A minibinder against a Luteimonas antibiotic biosynthesis monooxygenase

The target monooxygenase: MPTSHADARYGLTGTMRATPGNRDAVVALLLRDVAELKPAGCHLYVVGLDPEDADLIRVTEVWDSRQAHRDSLQLPSVRAAIAEAMPMLTGEFTRTEFSAVGGLGLPE

The starting binder: SPLKERIKELERELYRIVAKAFDKYYYGEPGEDMDKILEYLKKKHKELYKELMKAKEELKKLEEQ

The binder has 65 residues, so higher numbers belong to the target, and lower ones are the binder's unless stated otherwise. At the start, helix 1 lays Val18, Ala21 and Phe22 across a largely nonpolar target patch that includes Ile82, Met86, Leu89 and Phe93. Tyr25 meets the target strand from Phe93 to Arg95, while Tyr26 and Tyr27 reach the target helix bearing His69, Arg70 and Leu73. From helix 2, His45 hydrogen-bonds to the backbone of a target loop.

All structures and changes in binding here are computed predictions, and none has been checked by measurement. Each variant is built on and compared with the reference, the best design so far.

1. Q: Might Y15M, F22I, M34Y and K42F make this a weaker binder? A: Yes, it is predicted to be much weaker, and the start remains the reference. No reliable pose emerges. In the reference, Phe22 rests against the target's Ile82, Met86 and Phe93. A smaller isoleucine may fill that space poorly, though the other three substitutions also alter contacting residues.

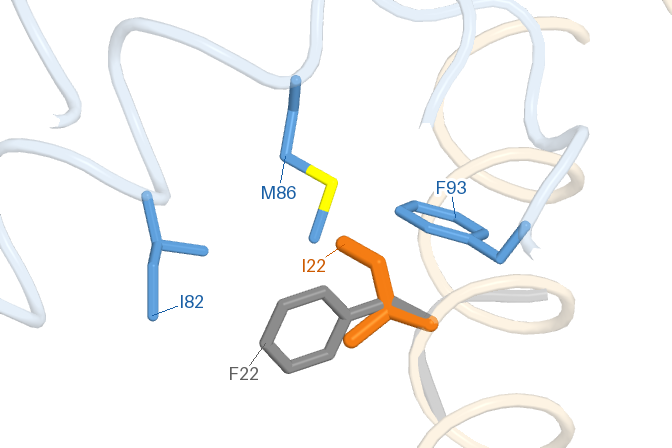
F22I laid onto the earlier pose, with the old side chain gray, the new one orange and target Ile82, Met86 and Phe93 blue. Only one of the repeated predictions is pictured each time, with dashes for its possible hydrogen bonds; only those that persist from model to model count as bonds in the text.

2. Q: Do Y15R, Y25F, Y26R and Y27R compromise recognition of the target? A: Yes, predicted recognition suffers. Phe25 keeps its packing, but positions 25 and 28 lose their backbone hydrogen bonds to target Arg95. Arg26 gives up His69, and Arg27 only grazes Arg95. Added positive charge plausibly sits badly near the target's own arginines.

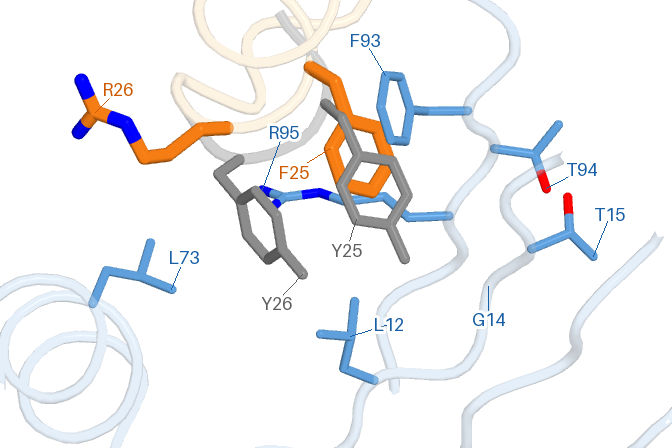
Y25F and Y26R with target Leu73, Phe93, Thr94 and Arg95.

3. Q: Would one anticipate weaker binding from Y25V and Y27L? A: No, far better binding is predicted, and this variant becomes the reference. Val25 retains target Phe93 and the backbone bond to Arg95, while Leu27 retains Leu73. Val18 and Tyr26 now reach Phe93, and Ala19 reaches Met86, although Tyr26 leaves Leu73 and Gly28 loses its bond to Arg95. Together, the smaller side chains may let helix 1 settle more closely on the nonpolar patch.

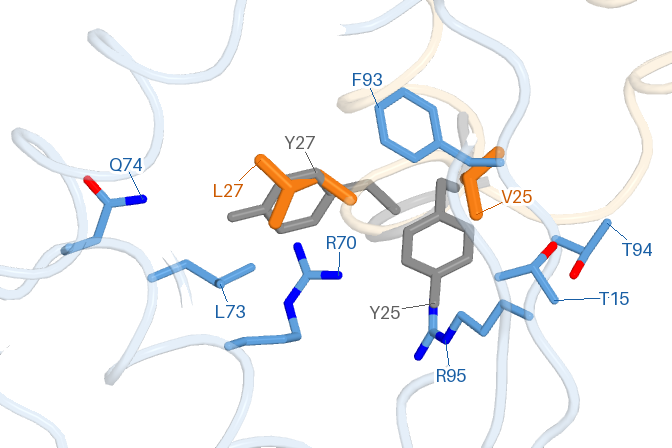
Y25V and Y27L with target Arg70, Leu73, Phe93 and Arg95.

4. Q: Could you tell me whether A19L, Y26A, L27E and Y49T weaken the binder? A: Yes, greatly, by prediction. The variant cannot be placed with confidence. Ala26 lacks the ring that lies against target Phe93 and Arg95, and Glu27 puts a charge where leucine meets Leu73. Either could hurt, as could the other two substitutions.

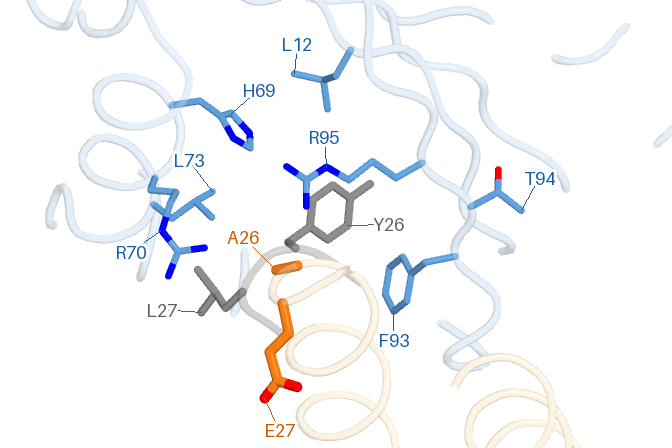
Y26A and L27E laid onto the earlier pose, with target Leu73, Phe93 and Arg95.

5. Q: Is recognition compromised by V18A, F22Y, L27V and Y49K? A: Yes, a large loss is predicted. Val18 touches the target's Met86, Leu89, Thr90, Gly91 and Phe93, whereas alanine reaches only Met86. Positions 22 and 27 both lose Leu73, and Lys49 hardly meets target Thr19. The hydrogen bonds from Tyr26 and His45 also go, suggesting a general loosening.

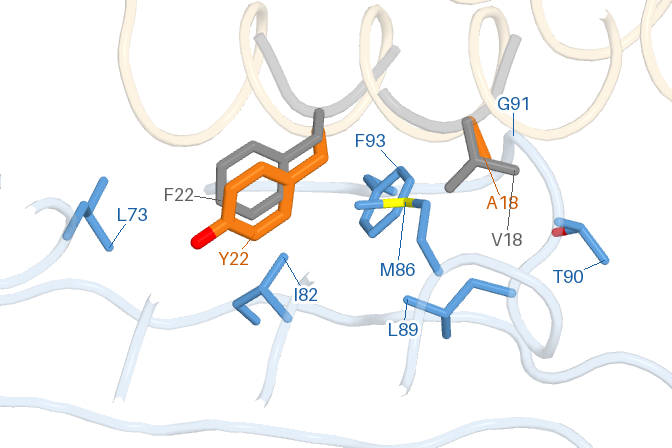
V18A and F22Y with target Leu73, Ile82, Met86, Leu89 and Phe93.

6. Q: Should we expect the G31S and K44R variant to bind less well? A: No, comparable binding is expected, and the reference stays. Neither position 31 in the loop nor position 44 in helix 2 holds a lasting target contact, before or after, which probably explains the tolerance.

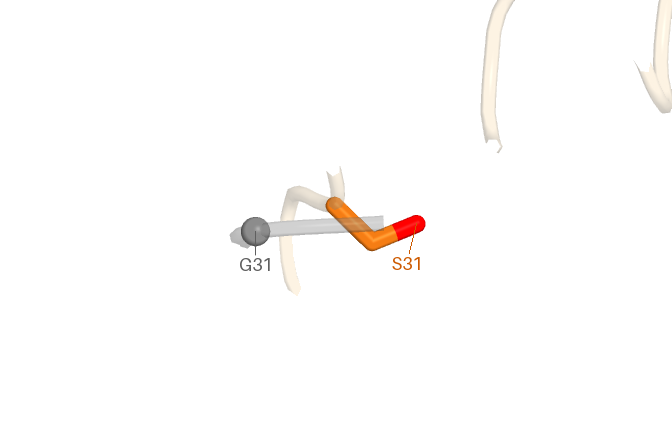
G31S, with no target residue near enough to draw.

7. Q: Might V18I, A19D, L27P and Y49S give a weaker binder? A: Yes, a far weaker one is predicted, in a different pose. Asp19 forms a salt bridge with target Arg79, and Ser49 bonds to the Leu89 backbone. However, Ile18 touches only Ile82 and Met86, and Pro27, a poor helix former, loses Leu73. The new polar contacts apparently cannot make up for the earlier packing.

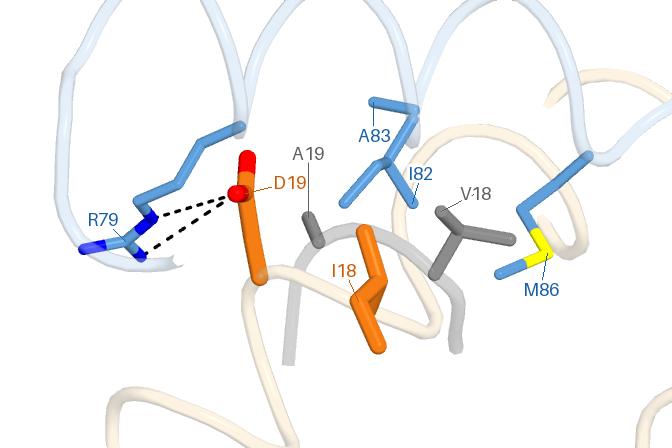
V18I and A19D, the old binder laid onto the new pose, with target Arg79, Ile82 and Met86.

8. Q: Do A19S and K44R compromise recognition? A: No, predicted recognition is essentially unaffected, and neither is kept. Serine is little larger than alanine and rests on target Met86 in its place, while Arg44 again finds no steady partner.

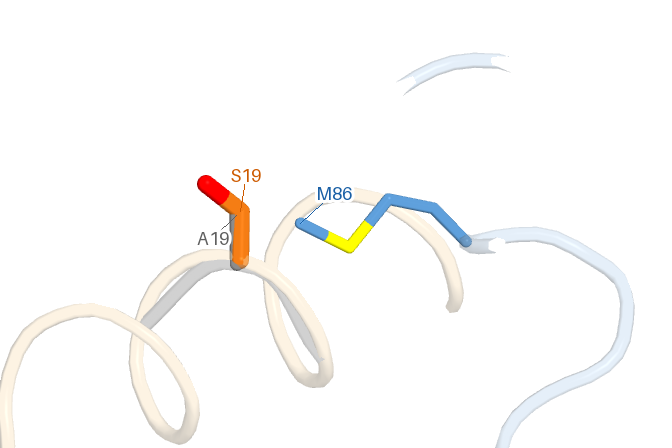
A19S with target Met86.

9. Q: Would one anticipate poorer binding when A19S is paired with K20R? A: No, the prediction is about level, so the reference stands. Ser19 again meets target Met86. Position 20 keeps its positive charge and stays out of the interface with either side chain.

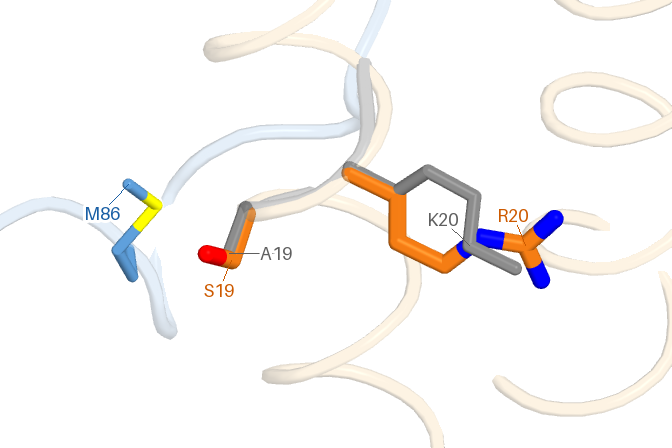
A19S and K20R with target Met86.

10. Q: I wonder, do A19F and V25E weaken the binder? A: Yes, the predicted weakening is large. With no dependable pose, we can only reason from the reference. Phenylalanine may be too bulky where Ala19 meets target Met86, and glutamate brings a charge against the Phe93 ring, a cost that nearby Arg95 may not repay.

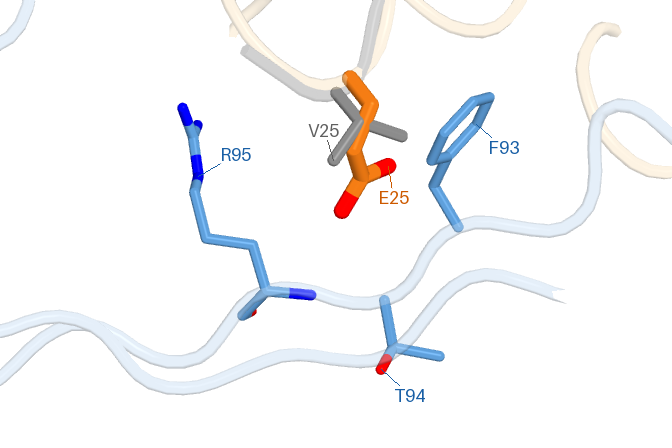
V25E with target Phe93, Thr94 and Arg95.

11. Q: Does recognition suffer with Y15M, V18E, L38I and Y49M? A: Yes, severely, as computed, and the binding position becomes uncertain. Burying a carboxylate where Val18 sits among target Met86, Leu89 and Phe93 is probably costly. The variant also loses the tyrosines that cover the target's Pro87, Thr19 and Pro20, so the blame cannot be assigned to one change.

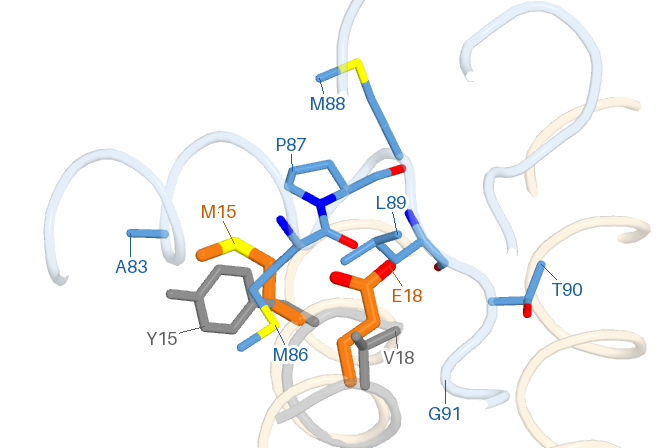
V18E and Y15M laid onto the earlier pose, with target Met86, Pro87 and Leu89.

12. Q: Should we anticipate weaker binding from Y26D and H45F? A: Yes, much weaker binding is expected, with no trustworthy pose. Aspartate cannot reproduce the packing of Tyr26 on target Phe93 and Arg95. Phenylalanine keeps a ring at position 45 but lacks the nitrogen with which histidine bonds to the Leu89 backbone. Both losses may matter.

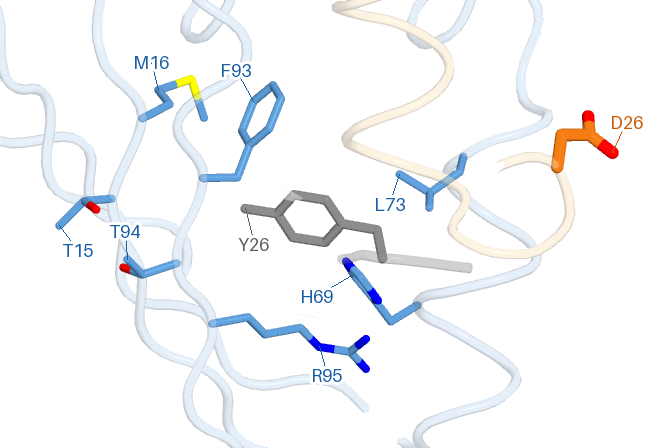
Y26D laid onto the earlier pose, with target His69, Phe93 and Arg95.

13. Q: Might V25A and L27I make the binder weaker? A: Yes, it is predicted to be weaker. Ala25 keeps target Phe93 and the backbone bond to Arg95, but no longer packs against that arginine. Ile27 keeps Leu73 and adds a backbone bond to Arg70, Gly28 bonds to Arg95, and Glu29 forms salt bridges with Arg66 and Arg70. Thinner packing at position 25 may outweigh these gains, though the contacts do not settle it.

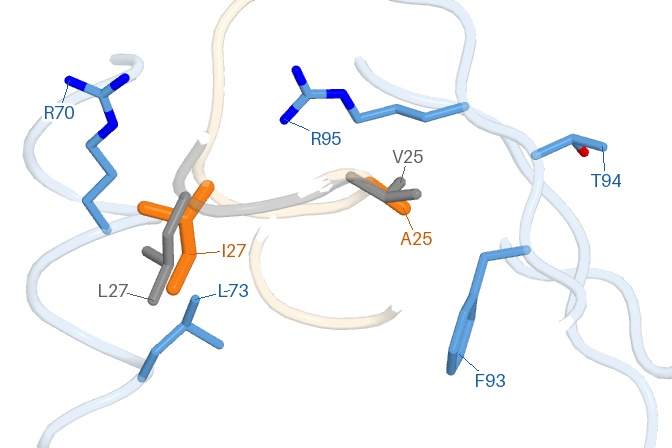
V25A and L27I with target Arg70, Leu73, Phe93 and Arg95.

14. Q: Do Y15N, A21T, Y26D and L27Y compromise recognition? A: Yes, predicted recognition falls sharply, and no convincing complex forms in the model. Short polar groups replace the contacting rings at 15 and 26. Threonine may also crowd target Gly91 and Phe93, and position 27 regains its bulk beside Leu73.

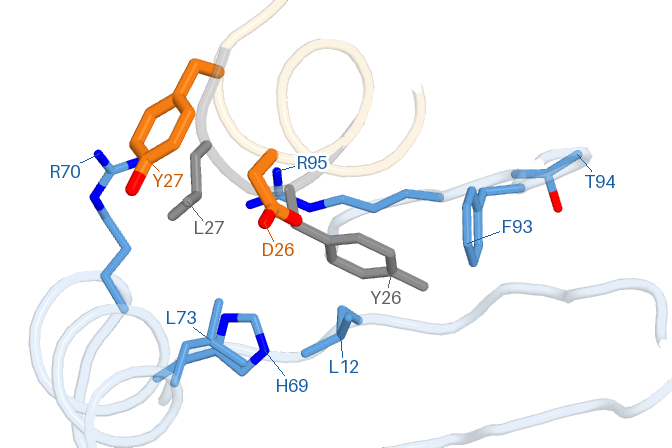
Y26D and L27Y laid onto the earlier pose, with target Leu73, Phe93 and Arg95.

15. Q: Would one expect L3I, G31S, D33E and M34R to reduce binding? A: No, better binding is expected, and all four pass into the new reference. None of these positions steadily touches the target, before or after. Elsewhere, Val25 gains target Thr94 and Glu29 forms a salt bridge with Arg66, while Tyr26 loses its backbone bond to Arg95. An indirect shift of the binder's loop is possible, but the contacts do not show which substitution helps.

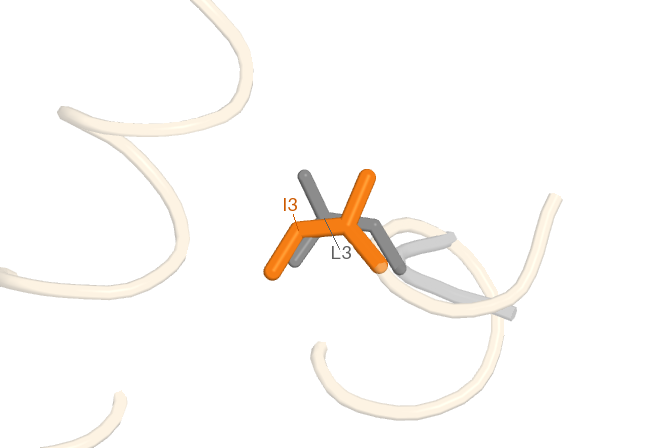
L3I, with no target residue close enough to show.

16. Q: Could you tell me whether V18P and E29F weaken the binder? A: Yes, weaker binding is predicted. Pro18 keeps target Met86 and Leu89 but loses Gly91 and Phe93, and proline may distort the helix because it has no backbone amide hydrogen. Phe29 trades the salt bridge with Arg66 for a glancing contact.

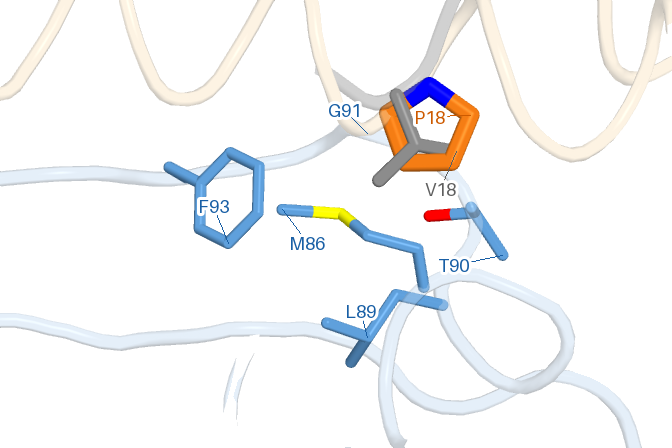
V18P with target Met86, Leu89, Gly91 and Phe93.

17. Q: Is recognition compromised by V25Y and H45W? A: Yes, heavily, in the prediction. Tyr25 adds contacts along the target strand, and Trp45 spreads over target Thr19, Thr90 and Gly91 but loses the bond to Leu89. Meanwhile Tyr15 leaves Ala83, Val18 leaves Gly91, Phe22 leaves Leu73, and Arg34 nears the like-charged Arg95. The larger rings may gain local contact at the expense of the overall fit.

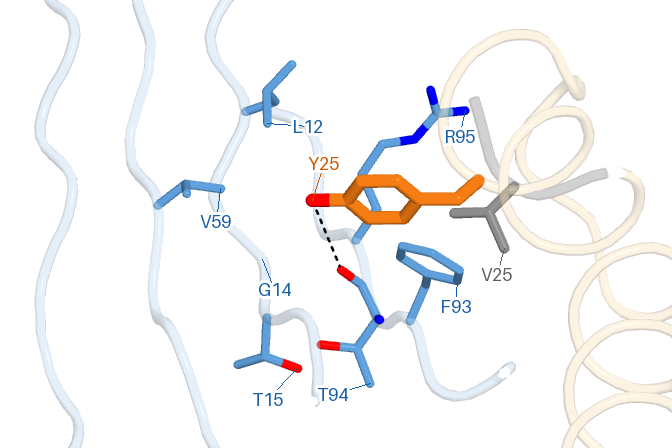
V25Y with target residues Val59, Phe93, Thr94 and Arg95.

18. Q: Would one anticipate poorer binding from V18T with H45W? A: Yes, poorer binding is predicted. Thr18, shaped like valine, keeps most of its packing and bonds to the target's Leu89 backbone, while Trp45 again lacks histidine's bond there. That loss, or a hydroxyl in nonpolar surroundings, could be responsible. The milder decline hints that Tyr25 adds to the harm in variant 17.

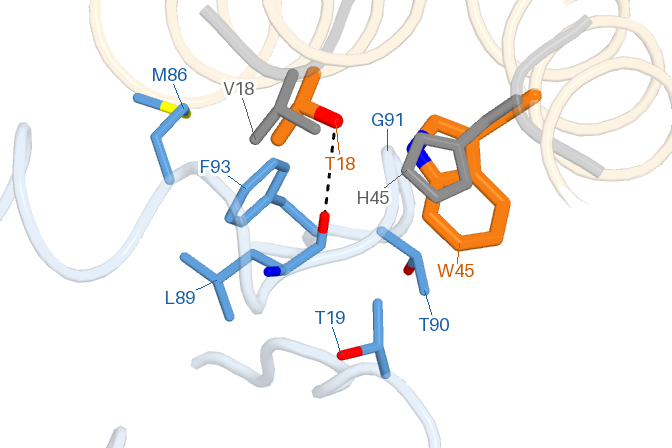
V18T and H45W with target Thr19, Met86, Leu89 and Thr90.

19. Q: Might R16K, L27Y, K36D and K44I give a weaker binder? A: Yes, the computed binding is weaker. Tyr27 touches target Leu73 and hydrogen-bonds to Gln74, but gives up the backbone bond to Arg70. The other three positions stay off the interface. Arg34 again approaches target Arg95, so repulsion may contribute.

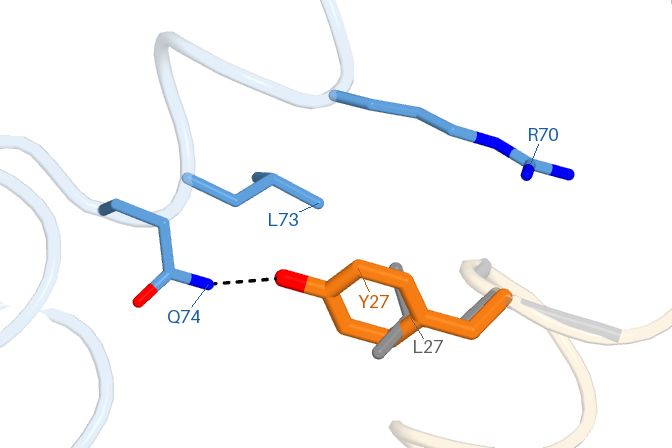
L27Y with target Arg70, Leu73 and Gln74.

The best design overall is variant 15, which carries Y25V and Y27L together with L3I, G31S, D33E and M34R. It is predicted to bind far better than the start, and its interface is modelled with confidence.

Its sequence: SPIKERIKELERELYRIVAKAFDKVYLGEPSEERDKILEYLKKKHKELYKELMKAKEELKKLEEQ

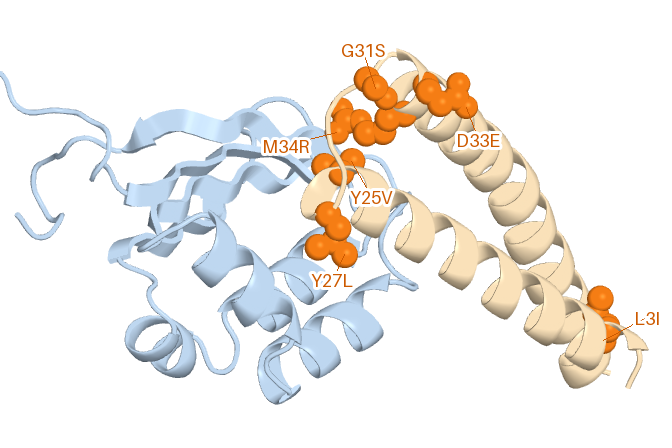
The whole final complex, with the target pale blue, the binder pale orange and the side chains that differ from the start as orange spheres.

What does this target want from a binder? The predictions favor a closely fitted nonpolar helix face over its Met86 and Phe93. Val18 and Phe22 form the center, flanked by the rings of Tyr15 and Tyr26 and by small residues at 19 and 21, with serine tolerated at 19. Medium aliphatic side chains are favored at 25 and 27, where valine and leucine succeed as a pair.

Around this core, the favored design makes backbone hydrogen bonds from Val25 and Gly28 to target Arg95, and from Leu27 to Arg70. His45 bonds to the Leu89 backbone, Tyr49 covers target Thr19, and Glu29 and Lys42 pair with the target's Arg66 and Glu92, respectively.

The predictions disfavor variants that put charge at 18, 19 or 25 to 27, proline in helix 1, alanine at 18, 25 or 26, or bulkier rings at 19, 25 or 45. Because every variant combines substitutions, these preferences are inferences. Taken together, they suggest preserving the nonpolar fit before seeking extra hydrogen bonds or salt bridges.